The site on FlgB, a flagellar basal body rod protein from Neisseriales, posed a problem of mixed chemistry. On its largely helical surface, aliphatic side chains and a tyrosine lay among glutamines and an aspartate, so an antibody had to cover the nonpolar patches without stranding the polar groups. All structures and binding effects here were computed, not measured.

Target: MQIGSVGEVVPLALDGLVARQQVIAQNIANLNTPGYTPMRVEFESALQSVAAGAGDGANAVRIKPDLRQAAPTGQAAQAELSHQVSMLADTVLRYQTLIKGVNKQLAIMQLAVSDGRR

Starting Fv: VH: EVQLVQSGAEVKKPGESLKISCKGSGYFFSVYPIGWVRQMPGKGLEWMGDINPIFDKITYSEKFKVQVTISADKSISTAYLQWSSLKASDTAMYYCARSRPGLLTRGPSYLEYWGQGTLVTVSS VL: DIVMTQTPLSLSVTPGQPASISCRSSQSLLDSNGDNELHWYLQKPGQSPQLLIYKASNRASGVPDRFSGSGSGTDFTLKISRVEAEDVGVYYCSQSLQYPLTFGQGTKVEIK

A model of the two together, with the target as the first chain:
Amino acid sequence: MQIGSVGEVVPLALDGLVARQQVIAQNIANLNTPGYTPMRVEFESALQSVAAGAGDGANAVRIKPDLRQAAPTGQAAQAELSHQVSMLADTVLRYQTLIKGVNKQLAIMQLAVSDGRR
Amino acid sequence: EVQLVQSGAEVKKPGESLKISCKGSGYFFSVYPIGWVRQMPGKGLEWMGDINPIFDKITYSEKFKVQVTISADKSISTAYLQWSSLKASDTAMYYCARSRPGLLTRGPSYLEYWGQGTLVTVSS
Amino acid sequence: DIVMTQTPLSLSVTPGQPASISCRSSQSLLDSNGDNELHWYLQKPGQSPQLLIYKASNRASGVPDRFSGSGSGTDFTLKISRVEAEDVGVYYCSQSLQYPLTFGQGTKVEIK
């Protein structure tokens, strides 16, 4: 796959992960806030469309209400906190992994050009 | 590519109102905070405040809180800095900058991309 | 507010020689994640500021290897191993540990 294709999809994915991180952190901060509606971020399906050339990605990162029960209490609140924290950790990890993967791809290309073998 | 394009230079008289703009492109505008930085002639940089478009959350430096209004229109990917009544002391260069959101809602971190600046001159 | 103090305020350097700029904060910039929320910007003559170093020691994209940042807590240093003509301008340190974000006074770097 060409670097140009990576260059089109990766920025969208990074923006999506940045948005998701913020929204999950907001959900955690408001777990006990009456009237707060948790939010979720969707972008992965738009990545497939952009990669196939079907979409422009303009509205690819969407933030929607998460239609779950209002302000849970007791064990349900502890389970929801644990769920949100897991999603945050996963989001941060995916962001860092993607950044490292892109940097590695670029470094390999720079070496190949410098070496003259490719 | 990420770009922040600001509105053009302004020459105004004291007491007039002004609204300058900063249009973001090459990224999803609503995902990243936009901050405003003032630079008075021959002086350093002063952070004025920012807006996080995801939450419509505005944070002001206390020095500027009553002097300016920060806003954004997500539908046209544009942030604004606005004065209701300009003073000669508002003569300065004004930059917008996109910040990196902090982990765990700590607010913005570093100012990653900067606009070209808008020179505002207020003279009688 | 966290006060940021830079030294020197002006620096005249012979091309090819090293330069060092110090930044001191009025309180520790170390956050709960172990990151120092201290950043360096360069404003070249007639241009907007640009990010050079973030979180004390990380070079921003496209910044040459001759720029390096170090330090922790309250004391930070930006080093240019070999100053080039294109490095002239005003260097600012900045903190993002807490609102309001604050900048140092700037260090003007000139070629001798």

Numbering runs sequentially along each chain, without an antibody scheme, and residues lacking a VH or VL label belong to FlgB. The starting contacts came from the three VH CDR loops. Each variant was built on and compared with the parent, the best design up to that point.

The first variant was VH Y32D+I54L. The tyrosine, in CDR-H1, had hydrogen-bonded to D15 and lain against V18, while the isoleucine, in CDR-H2, touched A19, Q22 and I63. When both mutations were introduced, the predicted complex was far weaker. No reliable pose emerged, but a carboxylate facing D15 was a plausible source of repulsion.

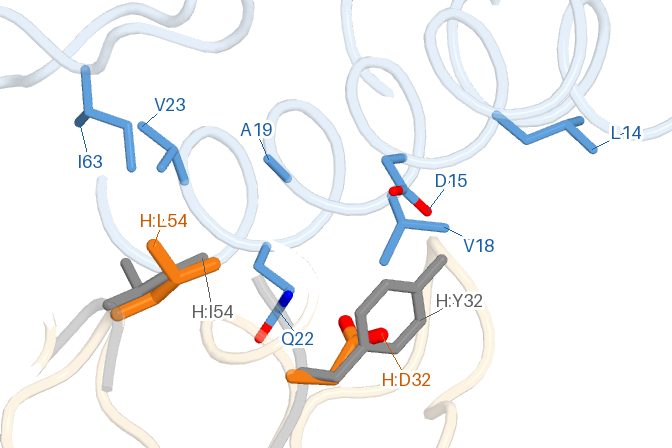
VH Y32D+I54L laid onto the parent's pose near D15, V18 and Q22, with old side chains gray, new ones orange and target residues blue. Here and below, any dashes link polar atoms that lie close in one sampled model; only those that persist from model to model count as bonds in the text.

VH I54S+R100F replaced the same isoleucine and a CDR-H3 arginine that hydrogen-bonded to Y95. In their presence, modelled binding appeared greatly diminished. The antibody could not be placed with confidence, and either lost nonpolar contact or the lost hydrogen bond might have been responsible.

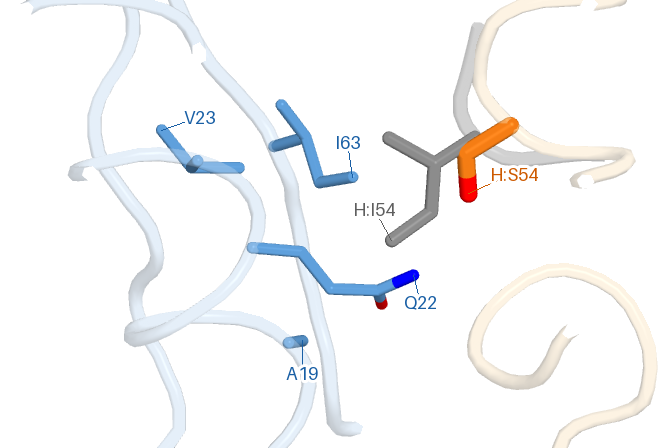
VH I54S beside A19, Q22, V23 and I63.

VH F55L+R100H changed that arginine along with the CDR-H2 phenylalanine lying across Q22 and Q26. After these mutations, the antibody showed a large loss in predicted affinity. Its position was uncertain, though both shorter side chains may have fallen short of their partners.

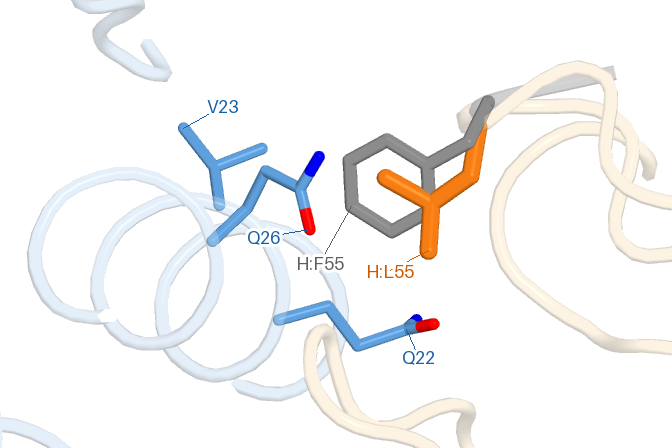
VH F55L laid onto the parent's pose, with Q22, V23 and Q26.

VH I54L+R106L altered the isoleucine over A19, Q22 and I63 and a CDR-H3 arginine with no lasting target contact. Incorporating the pair boosted computed affinity, and this variant became the parent. VH L54 kept the same neighbours, while VH L106 reached Q22, A25 and Q26. That added coverage of the helix probably helped, although neither mutation was tested alone.

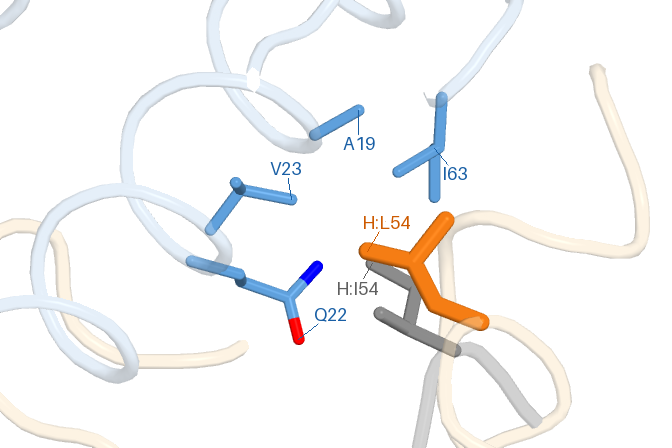
VH I54L beside A19, Q22, V23 and I63.

VH Y32A removed the ring that met D15 and V18. With this single mutation, the predicted complex was far weaker and had no dependable pose. A methyl group could offer neither the hydrogen bond nor the broad surface, which suggested that the tyrosine had served as an anchor.

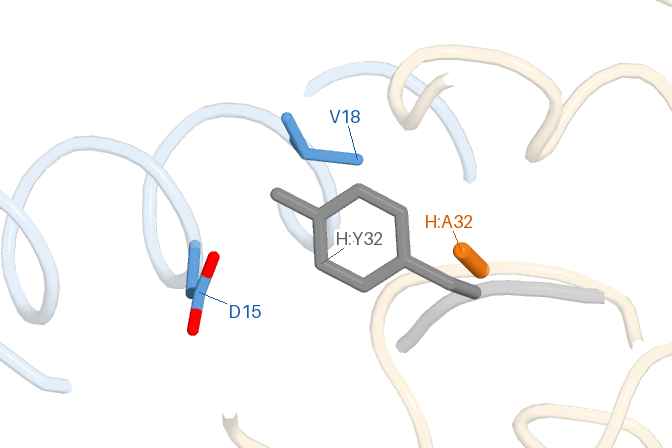
VH Y32A laid onto the parent's pose, facing D15 and V18.

VH S99A took the hydroxyl off a CDR-H3 serine that made no consistent contact with FlgB. In its presence, modelled binding appeared enhanced, and the mutation was kept. The alanine also stayed clear of the target, but VH R100 now leaned on Y95, VH L103 reached L88, and a backbone hydrogen bond joined VH P101 to Q21. VH F28 gave up A60, and VH L106 gave up Q22. The benefit was presumably indirect, through the shape of the loop.

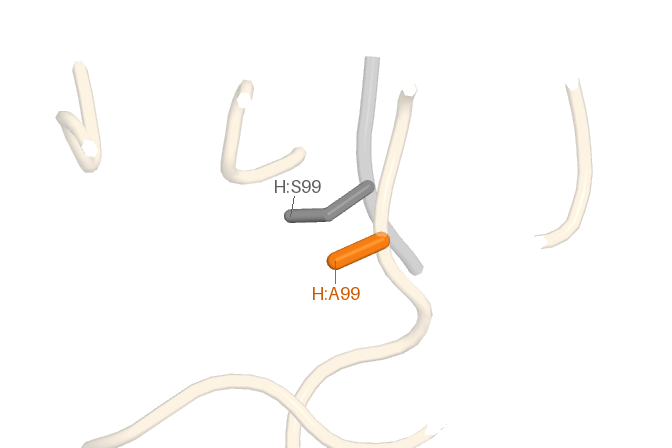
VH S99A, with no target residue near enough to draw.

VH Y32L put an aliphatic side chain where the tyrosine engaged D15 and V18. Afterwards, expected affinity fell far below the parent's. The leucine touched only D15 and the pose shifted. VH F28 and VH V31 lost their hold on D15, while new contacts formed elsewhere with V23 and Q21. Hydrophobicity alone seemed a poor substitute for a ring bearing a hydrogen-bond donor.

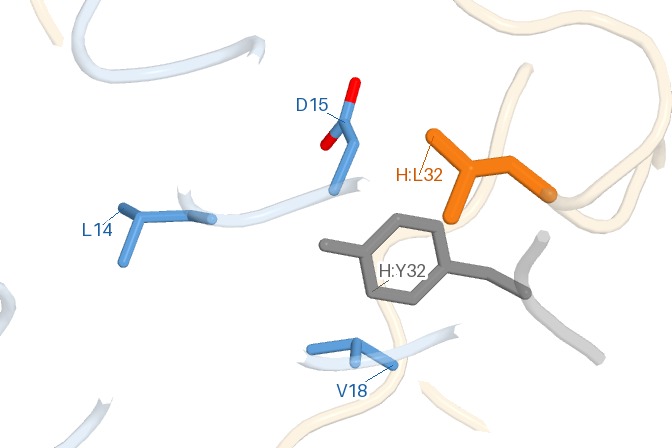
VH Y32L near L14, D15 and V18.

VH L106I exchanged a leucine that by now only grazed Q26 for its isomer. Incorporating it reduced predicted affinity. The isoleucine rested against Q26, but VH V31 lost contact with D15. Branching nearer the backbone may have disturbed the loop, since the local contacts did not explain the loss.

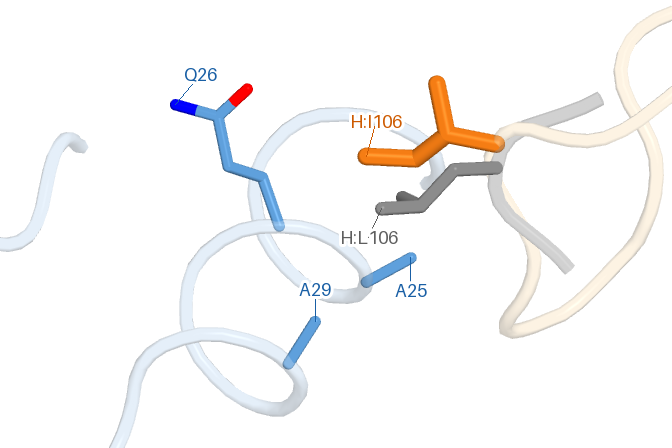
VH L106I beside A25, Q26 and A29.

VH F28H+V31H put two histidines into CDR-H1. The phenylalanine had touched D15 and V61 and the valine D15 and A19, with backbone hydrogen bonds to D15 and Q22, respectively. With both replaced, the computed complex was much weaker. No trustworthy pose resulted, but polar rings may have fitted badly where nonpolar side chains had been.

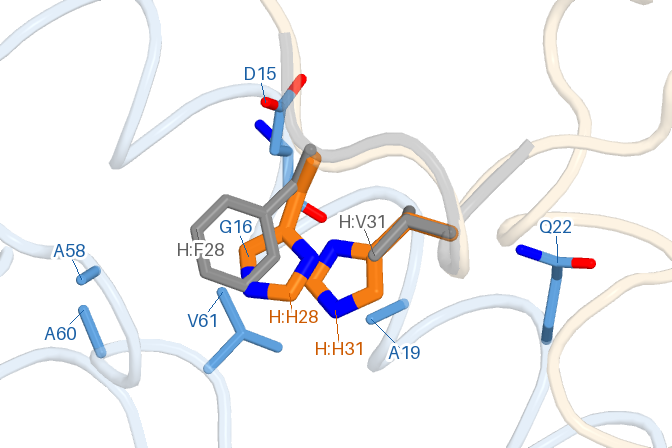
VH F28H+V31H laid onto the parent's pose near D15, A19, Q22 and V61.

VH Y32W+R100M replaced the tyrosine on D15 and V18 and the arginine, which then hydrogen-bonded to both Q21 and Y95. With this pair present, modelled binding appeared stronger, and the variant became the parent. The tryptophan kept a hydrogen bond to D15, and both new side chains lay against V18 and Y95. A more continuous nonpolar patch probably outweighed the loss of the arginine's hydrogen bonds, the VH G102 backbone bond to Q21, and CDR-H2 contacts with V23 and I63.

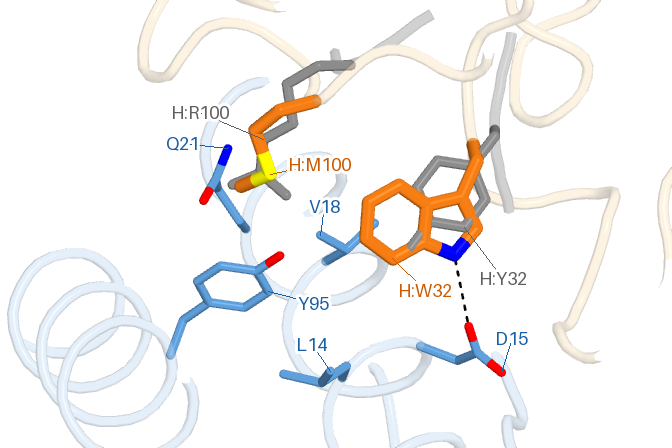
VH Y32W+R100M among D15, V18, Q21 and Y95.

VH V31L+E112L enlarged the valine over D15 and A19 and replaced a CDR-H3 glutamate that brushed Y95. After these mutations, predicted affinity dropped steeply. VH L31 retained the valine's contacts and VH L112 made no stable ones, while VH F28 lost its backbone bond to D15 and VH L103 left Q21 and V92. Crowding at the helix or a change in CDR-H3 could have loosened the fit.

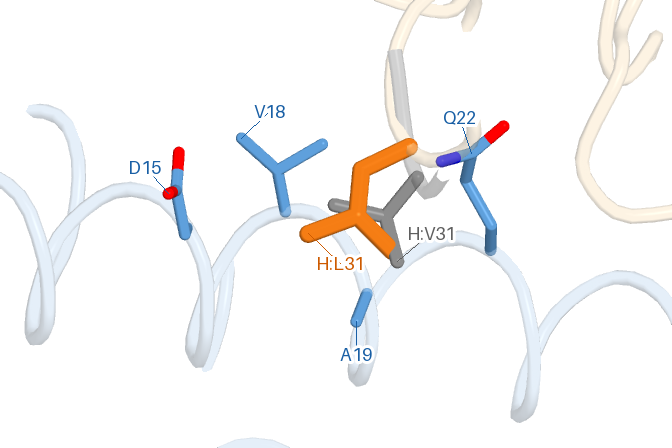
VH V31L against D15, V18, A19 and Q22.

VH F28Y+W32D added a hydroxyl to the ring on D15 and V61 and replaced the tryptophan spanning D15, V18 and Y95. Incorporating both sharply reduced computed affinity and left no credible pose. Trading an aromatic donor for an acid beside D15 was the likelier cause, though the pair could not be separated.

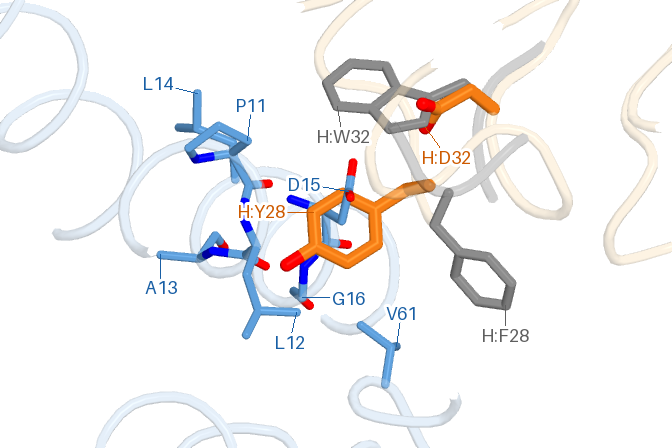
VH F28Y+W32D laid onto the parent's pose near L12, D15 and V61.

VH F28L+E112R changed that same phenylalanine and reversed the charge of the glutamate at the edge of Y95. When they were introduced, the predicted complex was about as tight as before, so the parent stayed. The leucine preserved the contacts with D15 and V61 and the backbone hydrogen bond, while the arginine found no regular partner on FlgB. Those contacts apparently did not require a ring.

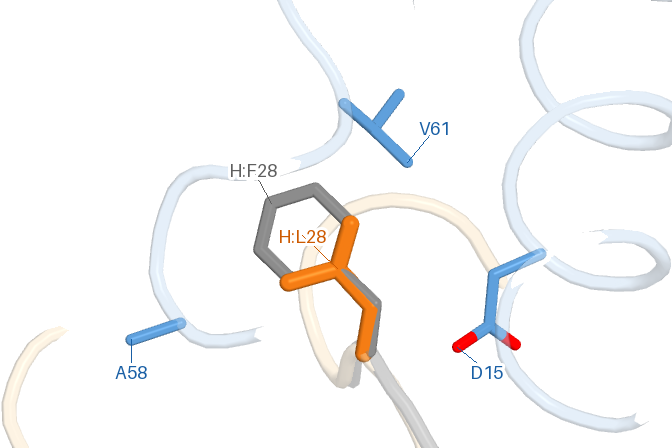
VH F28L beside D15, A58 and V61.

VH M100R+L103I restored arginine where methionine covered V18 and Y95, and altered the CDR-H3 leucine touching Q21, L88 and V92. In their presence, modelled binding appeared essentially unaffected, and neither was kept. The arginine covered the same patch and hydrogen-bonded to Q21, as did VH G102 through the backbone. The isoleucine held L88 and V92 but lost Q21. Both mutations may have been neutral, or their effects may have cancelled.

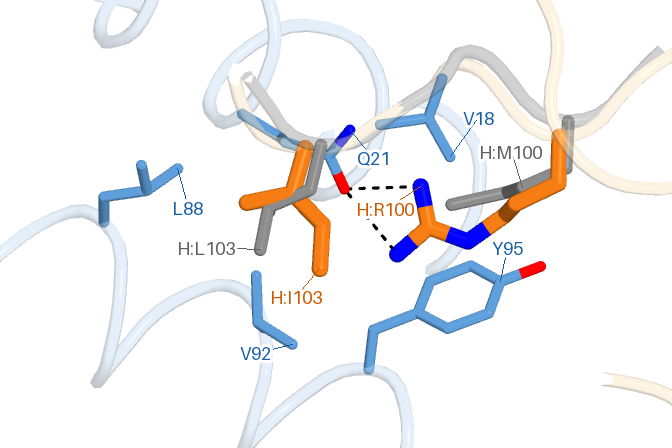
VH M100R+L103I with V18, Q21, L88, V92 and Y95.

VH L103Q substituted an amide for the leucine on Q21, L88 and V92. After this mutation, the antibody showed a large loss in expected affinity. It had no well-defined pose, but a polar group would probably have found little to replace its water against L88 and V92.

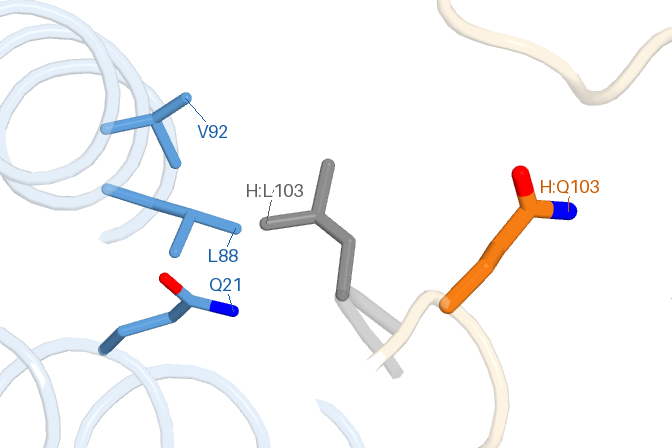
VH L103Q near Q21, L88 and V92.

VH V31I+Y110A lengthened the valine on D15 and A19 and truncated a CDR-H3 tyrosine that lightly touched Y95. Incorporating them greatly reduced predicted affinity, and the pose was unresolved. The isoleucine may have crowded the helix, or the tyrosine may have been supporting its own loop.

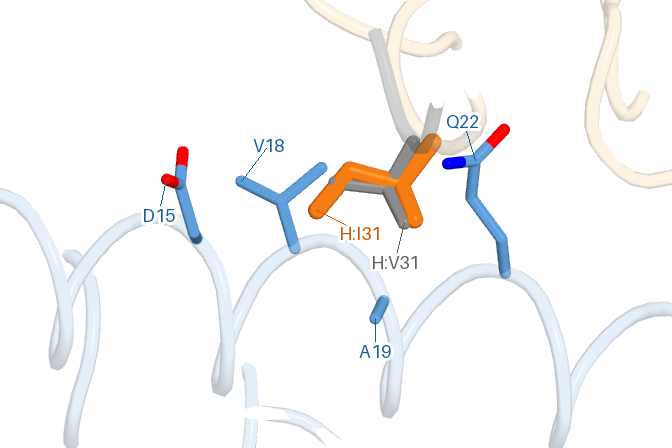
VH V31I beside D15, V18, A19 and Q22.

The best design overall carried VH Y32W+I54L+S99A+R100M+R106L, with VL unchanged. It was predicted to bind far better than the start, with moderate confidence in the modelled interface.

Final Fv: VH: EVQLVQSGAEVKKPGESLKISCKGSGYFFSVWPIGWVRQMPGKGLEWMGDINPLFDKITYSEKFKVQVTISADKSISTAYLQWSSLKASDTAMYYCARAMPGLLTLGPSYLEYWGQGTLVTVSS VL: DIVMTQTPLSLSVTPGQPASISCRSSQSLLDSNGDNELHWYLQKPGQSPQLLIYKASNRASGVPDRFSGSGSGTDFTLKISRVEAEDVGVYYCSQSLQYPLTFGQGTKVEIK

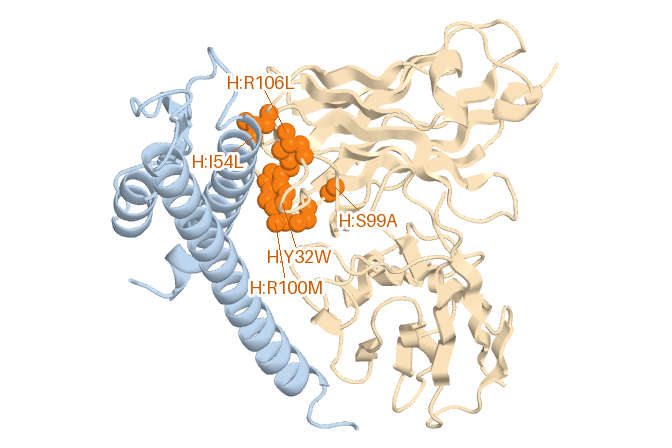
The whole final complex, with FlgB pale blue, the antibody pale orange and side chains that differ from the start as orange spheres.

The predictions favored a binder that covered the helix from D15 to Q26 and reached across to L88, V92 and Y95. The clearest preference was at VH position 32, for a tyrosine or tryptophan able to hydrogen-bond to D15 while covering V18. VH position 103 called for an aliphatic side chain against L88 and V92, with VH L104 also on L88. VH position 100 accepted a long, flexible methionine or arginine, and VH position 28 either phenylalanine or leucine. Alanine was preferred to serine at VH position 99, and leucine to isoleucine at VH position 106. Q21 and Q22 took hydrogen bonds from VH V31, VH N52 and VH P101 between them, with VH L54 and VH F55 lying over Q22.

The models argued against a small, aliphatic or acidic residue at VH position 32 and against glutamine at VH position 103. They also disfavored larger replacements for VH V31, serine at VH position 54, leucine at VH position 55 and rings at VH position 100, although those warnings rested only on paired mutations.